# Design review: a nanobody against a DUF488 domain-containing protein

Target, a DUF488 domain-containing protein from Actinomycetes: MKPHSLIGMGYEGVEDIASFLRRVQAYNVSTIVDVRLNPISRKRGFSKTALGNALADAGVAYVHARELGNPKWNRPGFAGPHDELVAARAMYEKAIDSADADARLDEIAATASDGIVALLCFEADEFRCHRYVLLDRLRSGRGMPAGIA

Starting nanobody (VHH): QVQLVESGGGLVQAGGSLRLSCAASGRTFSTLIMGWFRQAPGKEREFVAAIRPGGRTTYYADSVKGRFTISRDNAKNTVYLQMNSLKPEDTAVYYCAAQKDLLRAGDDPENYDYWGQGTQVTVSS

A model of the two together, with the target as the first chain:
Amino acid sequence: MKPHSLIGMGYEGVEDIASFLRRVQAYNVSTIVDVRLNPISRKRGFSKTALGNALADAGVAYVHARELGNPKWNRPGFAGPHDELVAARAMYEKAIDSADADARLDEIAATASDGIVALLCFEADEFRCHRYVLLDRLRSGRGMPAGIA
Amino acid sequence: QVQLVESGGGLVQAGGSLRLSCAASGRTFSTLIMGWFRQAPGKEREFVAAIRPGGRTTYYADSVKGRFTISRDNAKNTVYLQMNSLKPEDTAVYYCAAQKDLLRAGDDPENYDYWGQGTQVTVSS
């Protein structure tokens, strides 16, 4: 039996791309799904093209799912007190209430049946990232196995 | 940046078998969905089969289920289509194709980024 799982990964506090790749390989991740709305980073190697190339060199697939991004105006609430976090998650749920987002989620589920998928965004703390909402939605709504990055 | 070369096509009698191969160049084969499509004269290109990078998830057109088997060997950068119980209606040019975006449907030719030149399969009655 092949354990297929869906996990989250953040790169906050990761020193460089090489350290990140070691983490990806340690968890046997076969596919990174980048859920940043704008995949741009001041941290060297973590903007879309550079990250995708580094992952490809390591045999890891990379896909950017802009449809699952968190709008910039909604990001501060994820770092806020509990009531702001709850509101930000609810706003994010509305932001991804679309046919395009649903199609991406269905394909993530299909990909996770073929290998280990990690949803990528910046925050180290998964509870403070919109990826938490995506992981919950995929696990509860599509019956996906739980995983921990 | 990925080149695909099909082989194994030819003439075969109805009821026979044929195995197509598609050799891929480039270091990213193991991260791609690989697919087979076919086109008969005067018809639109149609989906035949697809296989995800891990080799565990496969898709088939209804017209070929139970008769065709797609497989891949990531160490050899090769995808295969085993065609059994061939029928005259299977006569077509068969194309190997590769799709980078794993989060798009694998049975839609518009989602495929790289295409081979095709290999002719002719099934005589």

The site had a nonpolar patch, formed by target strand residues Val33, Ala61 and Val63 with helical Ile108. Beside it lay a more polar helical stretch, including target Arg104, Glu107, Thr111 and Asp114. Target Ala56, Asp57, Gly59 and Val60 formed a flank facing CDR1.

Nothing here was made or tested, and all structures and binding effects were computed. Numbering runs sequentially along each chain, without an antibody scheme. Every swap was in the binder, and each round was compared with the working design, the best so far.

## Round 1

The swaps were p.Arg52Lys and p.Arg56Ala, in CDR2. Arg52 had salt-bridged target Glu107, hydrogen-bonded to target Thr111 and rested against target Ala110 and Asp114, while Arg56 had hydrogen-bonded to that aspartate. With both swaps, predicted affinity fell sharply. No reliable binding position emerged. Losing arginine's reach and hydrogen bonds may have mattered at either site.

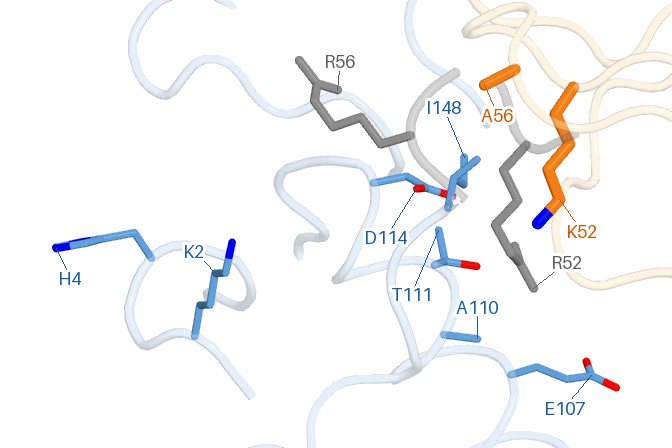
Swaps p.Arg52Lys and p.Arg56Ala, old side chains gray and new orange, with target residues including Glu107, Thr111 and Asp114 in blue. The close-ups each come from a single predicted structure, whose polar contacts are dashed; only those that persist from model to model count as bonds in the text.

## Round 2

CDR3 received p.Leu103Phe and p.Arg104Lys. Leu103 had nestled among target Val33, Val63, Arg104, Glu107 and Ile108. The binder's Arg104 had salt-bridged target Glu67 while lying near the like-charged target Arg104. The change was predicted to hurt binding badly, and the binder's placement became uncertain. A rigid ring may not have fitted leucine's space, though neither swap was isolated.

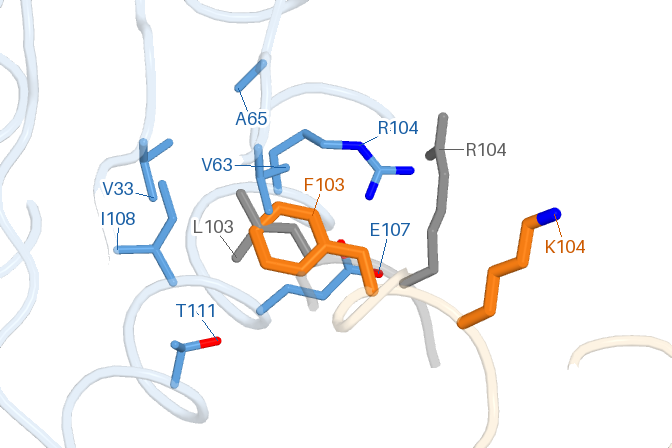
Swaps p.Leu103Phe and p.Arg104Lys with target Val33, Val63, Arg104 and Ile108.

## Round 3

The modeled swap was p.Leu102Trp, at a CDR3 leucine lying against target Val63, and it appeared to impair binding severely. No dependable interface remained. Tryptophan is also hydrophobic, so its bulk against the target strand was the likelier problem.

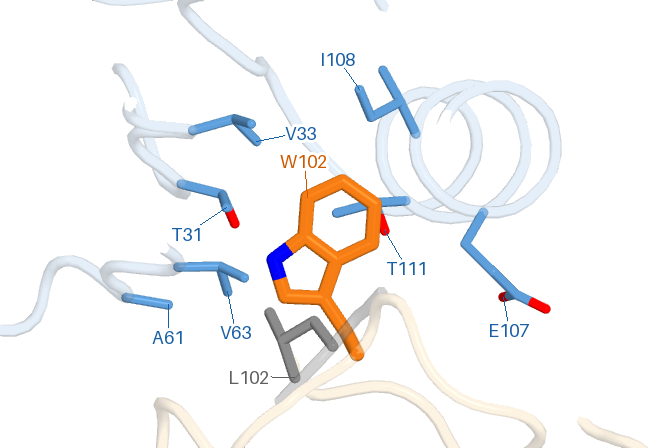
Swap p.Leu102Trp, laid onto the earlier design's pose, with target Val33, Ala61 and Val63.

## Round 4

In CDR3, p.Asp101Gly replaced an aspartate that had salt-bridged target Arg104. Swapping in glycine left a much weaker predicted binder, with no settled position on the target. Losing the charge pair, loosening the loop, or both could have been responsible.

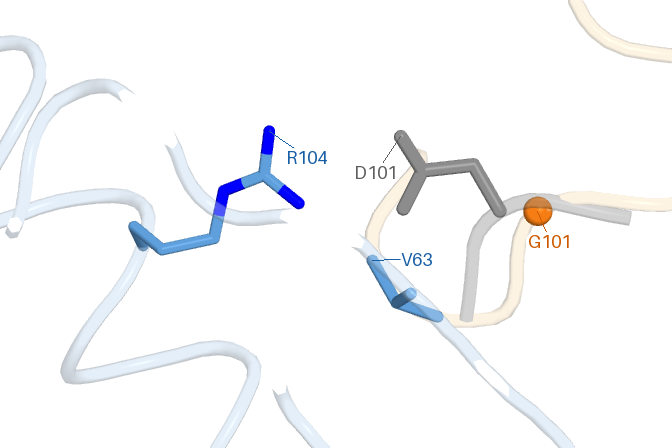
Swap p.Asp101Gly with target Val63 and Arg104.

## Round 5

In CDR1, p.Thr31Phe replaced a threonine resting on target Gly59, Val60 and Ala61. With phenylalanine there, computed affinity dropped steeply. The complex could not be modeled with confidence. The ring was probably too large for a position so close to the target loop.

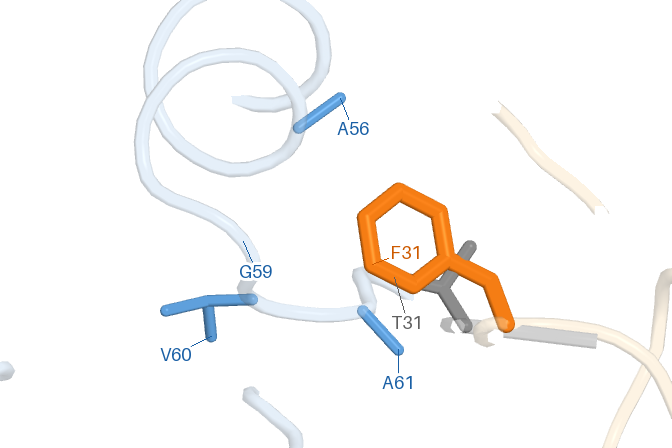
Swap p.Thr31Phe with target Ala56, Gly59, Val60 and Ala61.

## Round 6

This round combined p.Tyr59Ile in CDR2 with p.Asp101Trp. Tyr59 had only grazed target Ala110, whereas Asp101 had paired with target Arg104. The change hurt predicted binding greatly and left no trustworthy contacts. Given round 4, removing the aspartate was the stronger suspect, although the isoleucine could have contributed.

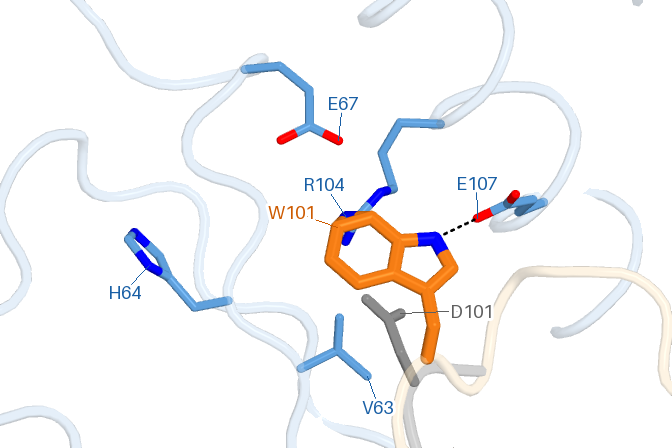
Swap p.Asp101Trp with target Val63, Glu67 and Arg104.

## Round 7

The modeled swap was p.Thr31Ile, again at the threonine on target Gly59, Val60 and Ala61. It appeared to enhance binding and entered the working design. Ile31 kept those contacts and also reached target Ala56. Isoleucine branches near the backbone as threonine does, so it probably preserved the fit while adding nonpolar surface without phenylalanine's width.

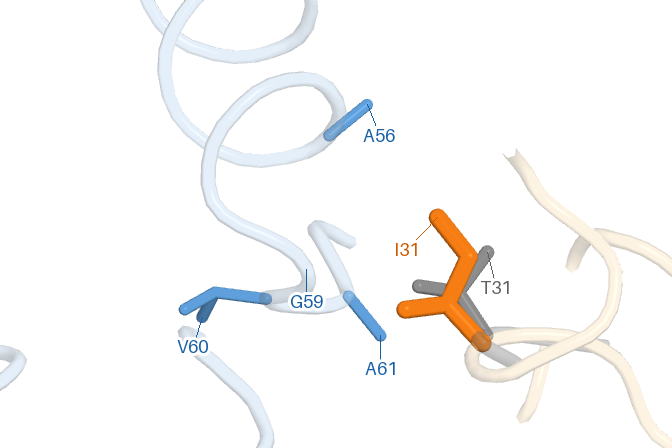
Swap p.Thr31Ile with target Ala56, Gly59, Val60 and Ala61.

## Round 8

The swaps were p.Gly54Lys and p.Leu102Tyr. In CDR2, the Gly54 backbone had hydrogen-bonded to target Asp114, while Leu102 by now touched target Ala61 and Val63. Swapping in the pair left a far weaker predicted binder, with no clear docking arrangement. An aromatic residue at binder position 102 echoed round 3, suggesting crowding, but the two effects were not separated.

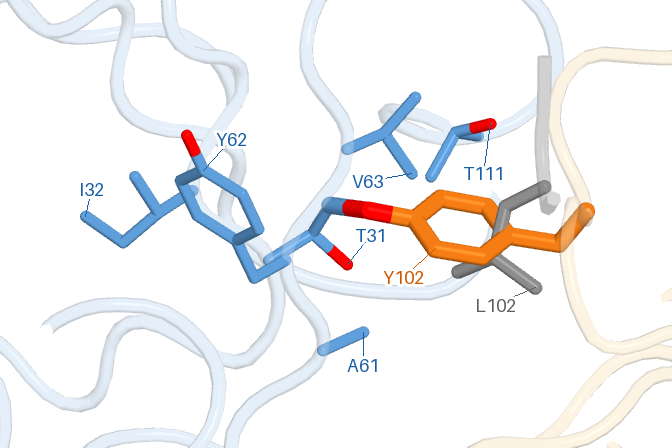
Swap p.Leu102Tyr with target Ala61, Val63 and Thr111.

## Round 9

In CDR2, p.Tyr59Arg replaced the tyrosine that brushed target Ala110. With arginine there, predicted affinity stayed about level, and the working design kept tyrosine. Arg59 found no consistent partner, suggesting that this position lay too far out to contribute much.

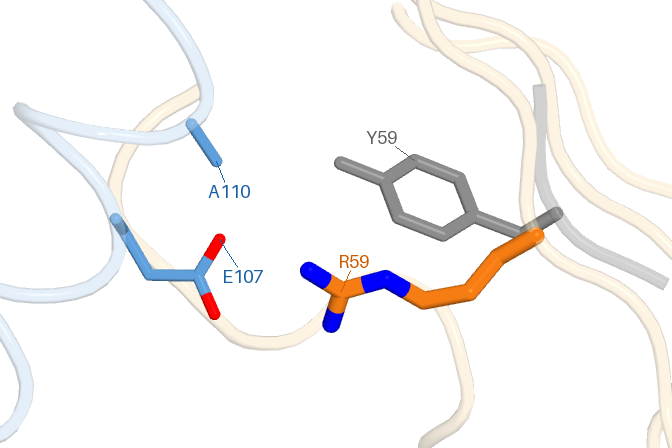
Swap p.Tyr59Arg with target Glu107 and Ala110.

## Round 10

The swap p.Arg52Trp replaced the arginine contacting target Glu107, Ala110, Thr111 and Asp114. The change hurt predicted binding and was not kept.

Trp52 hydrogen-bonded to target Thr111 and lay against it and target Asp114, but the salt bridge to target Glu107 was gone. Binder Thr57 gained hydrogen bonds to the target backbone at Ala110 and Asp114, and the binder's Leu102 backbone bonded to target Thr111. These gains apparently did not offset the lost charge pair.

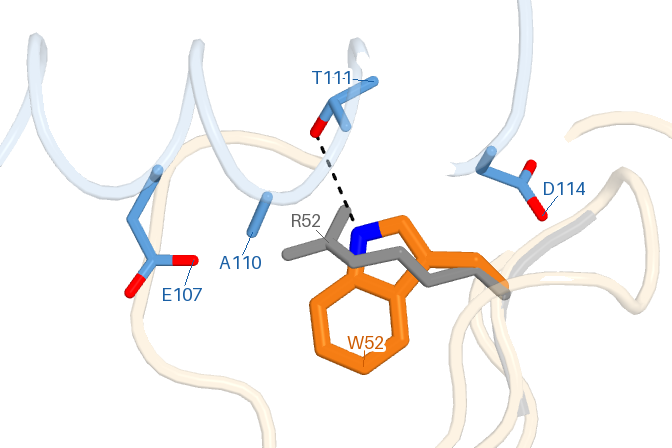
Swap p.Arg52Trp with target Glu107, Ala110, Thr111 and Asp114.

## Round 11

The modeled swap was p.Arg27Lys, at a CDR1 arginine in marginal contact with target Asp57. It appeared to leave binding essentially unaffected, and arginine stayed. Lys27 made no lasting contact, and there had probably been little to lose in this design.

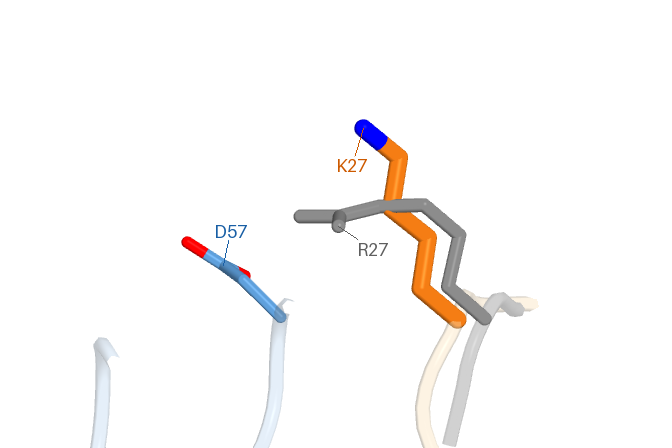
Swap p.Arg27Lys with target Asp57.

## Round 12

This round paired p.Ile31Asn with p.Gly55Gln. Ile31 had covered target Ala56, Gly59, Val60 and Ala61, and the Gly55 backbone in CDR2 had hydrogen-bonded to target Asp114. Swapping in both amides left a much weaker binder in the prediction, and its orientation was unresolved. Asparagine may have been too polar for that surface, or glutamine may have strained a turn suited to glycine.

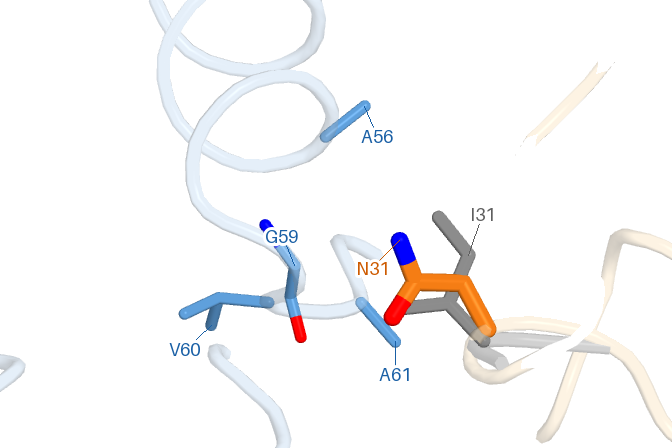
Swap p.Ile31Asn, laid onto the earlier design's pose, with target Ala56, Gly59, Val60 and Ala61.

## Round 13

The swap p.Leu103Trp replaced the leucine seated between target strand residues Val33 and Val63 and target helix residues Arg104, Glu107 and Ile108. With tryptophan there, expected affinity fell heavily. No convincing complex formed. This lone swap supported the inference from round 2 that the recess had no room for a ring.

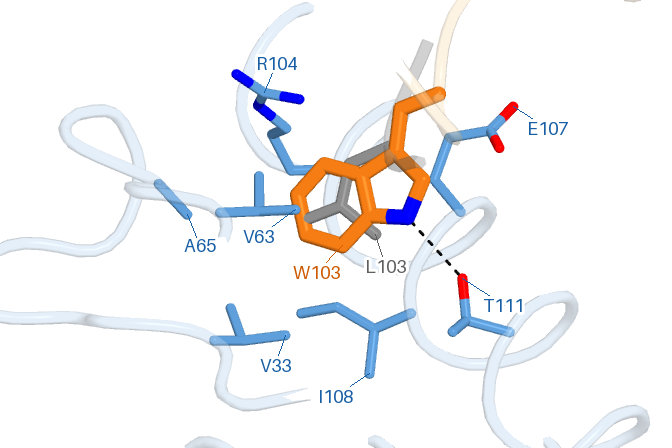
Swap p.Leu103Trp with target Val33, Val63, Arg104, Glu107 and Ile108.

## Round 14

The swaps were p.Gly55Ile and p.Asp101Asn. The glycine's backbone had bonded to target Asp114, and the aspartate had paired with target Arg104. The change was predicted to hurt binding severely, leaving the contacts undefined. Asparagine keeps aspartate's size without its charge, while branched isoleucine restricts a backbone that glycine leaves free. Either could have explained the loss.

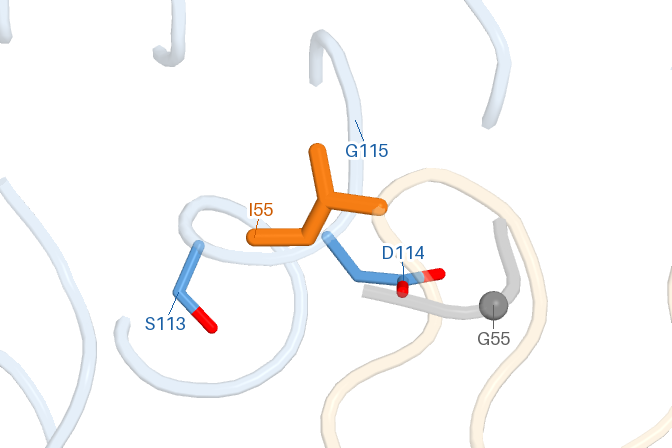
Swap p.Gly55Ile, laid onto the earlier design's pose, with target Ser113, Asp114 and Gly115.

## Round 15

The modeled swap was p.Gly54Arg, where the backbone had hydrogen-bonded to target Asp114. It appeared to enhance binding and joined Ile31 in the working design. Arg54 kept that bond and added packing against the same aspartate. The extra surface, perhaps with a favorable positive charge near the acid, probably helped. This also made tyrosine the likelier cause of the loss in round 8.

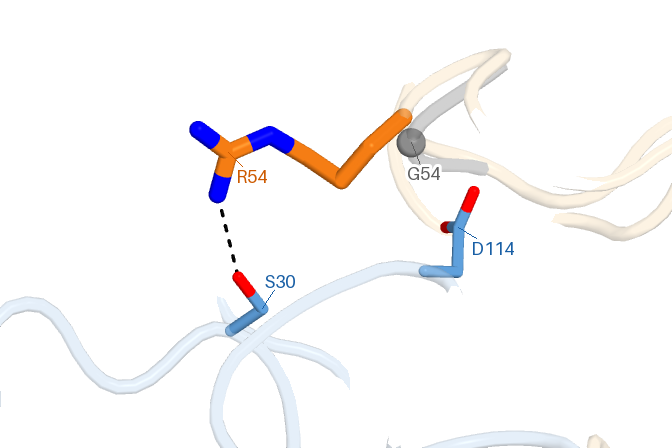
Swap p.Gly54Arg with target Ser30 and Asp114.

## Round 16

The swap p.Asp101Glu lengthened the acid paired with target Arg104. Swapping in glutamate left a far weaker predicted binder. Glu101 still made the salt bridge, although another, which had by then formed between binder Arg27 and target Asp57, disappeared. The extra length may have shifted the binder, but the contacts did not fully explain so large a loss.

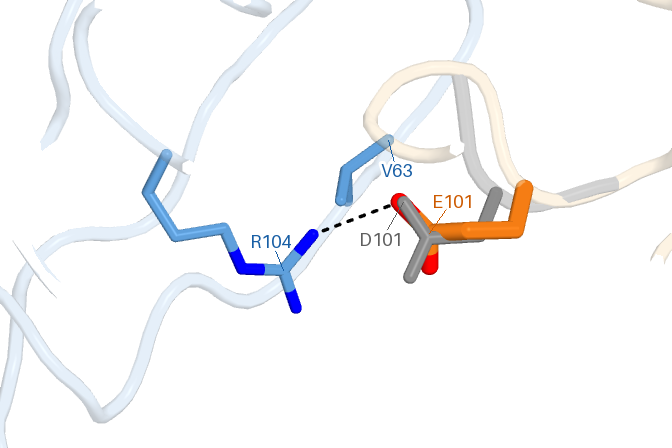
Swap p.Asp101Glu with target Val63 and Arg104.

## Round 17

The swap p.Arg52Asn shortened the residue spanning target Glu107, Ala110, Thr111 and Asp114. With asparagine there, predicted affinity decreased greatly. Asn52 touched only target Asp114. Binder Thr57 lost its hydrogen bonds to target Ser113 and Asp114, and binder Leu102 left target Ala61. Asparagine was probably too short to span the helix and support the neighboring contacts.

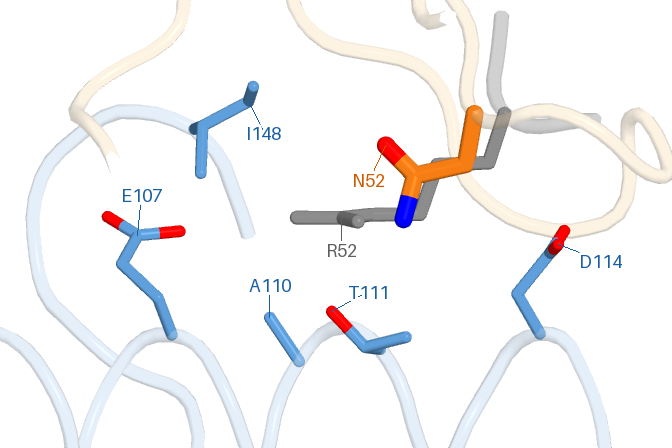
Swap p.Arg52Asn with target Glu107, Ala110, Thr111 and Asp114.

## Round 18

This round combined p.Arg52Trp with p.Ala105His. Arg52 had salt-bridged target Glu107 and contacted target Ala110, Thr111 and Asp114, while Ala105 in CDR3 had scarcely reached target Glu107 and Ile148. The change helped predicted binding, and both swaps were kept.

Trp52 again hydrogen-bonded to target Thr111 and lay against it and target Asp114, and His105 hydrogen-bonded to target Glu107. Binder Thr57 exchanged its bond to target Ser113 for bonds to the target backbone at Ala110 and Asp114, and binder Leu102 gained packing against target Thr111.

Histidine plausibly gave the glutamate the partner it had lost in round 10. However, it was never tried alone, and binder Arg54 had also arrived since then.

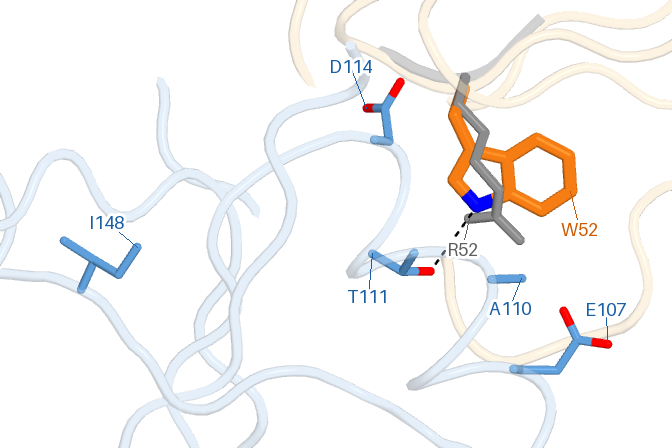
Swap p.Arg52Trp with target Glu107, Thr111, Asp114 and Ile148.

## The resulting design

The best design came from round 18 and carried p.Thr31Ile, p.Arg52Trp, p.Gly54Arg and p.Ala105His. Its predicted binding was far better than that of the starting nanobody, and its interface was modeled with confidence.

Final sequence: QVQLVESGGGLVQAGGSLRLSCAASGRTFSILIMGWFRQAPGKEREFVAAIWPRGRTTYYADSVKGRFTISRDNAKNTVYLQMNSLKPEDTAVYYCAAQKDLLRHGDDPENYDYWGQGTQVTVSS

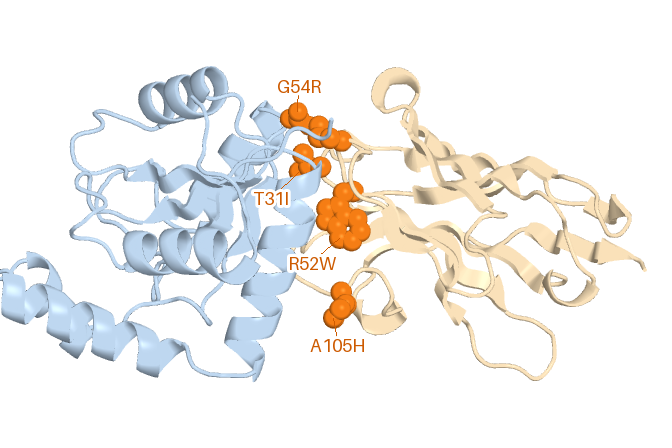
The whole final complex, target pale blue and binder pale orange, with side chains that differ from the start as orange spheres.

## What this target wants from a binder

In CDR3, the predictions favored leucines at 102 and 103 on the nonpolar patch, and every variant with an aromatic at either fared far worse. They also favored aspartate at 101, opposite target Arg104, where even glutamate was a poor substitute.

In CDR1, they favored a medium-sized aliphatic residue at 31, with isoleucine ahead of threonine and phenylalanine far behind. Binder Arg27 ended up salt-bridged to target Asp57, although an earlier swap there, like the lone swap at binder position 59, changed little.

In CDR2, they favored backbone hydrogen bonds from positions 54 to 57 to target Asp114, with arginine at 54. Binder Gly55 and Arg56 were changed only in paired swaps, all unfavorable, so keeping them is the cautious choice. Position 52 suited a large side chain able to hydrogen-bond to target Thr111: arginine, or better, tryptophan in the company of binder His105 and Arg54. The predictions argued against shortening that side chain or leaving target Glu107 without a polar partner.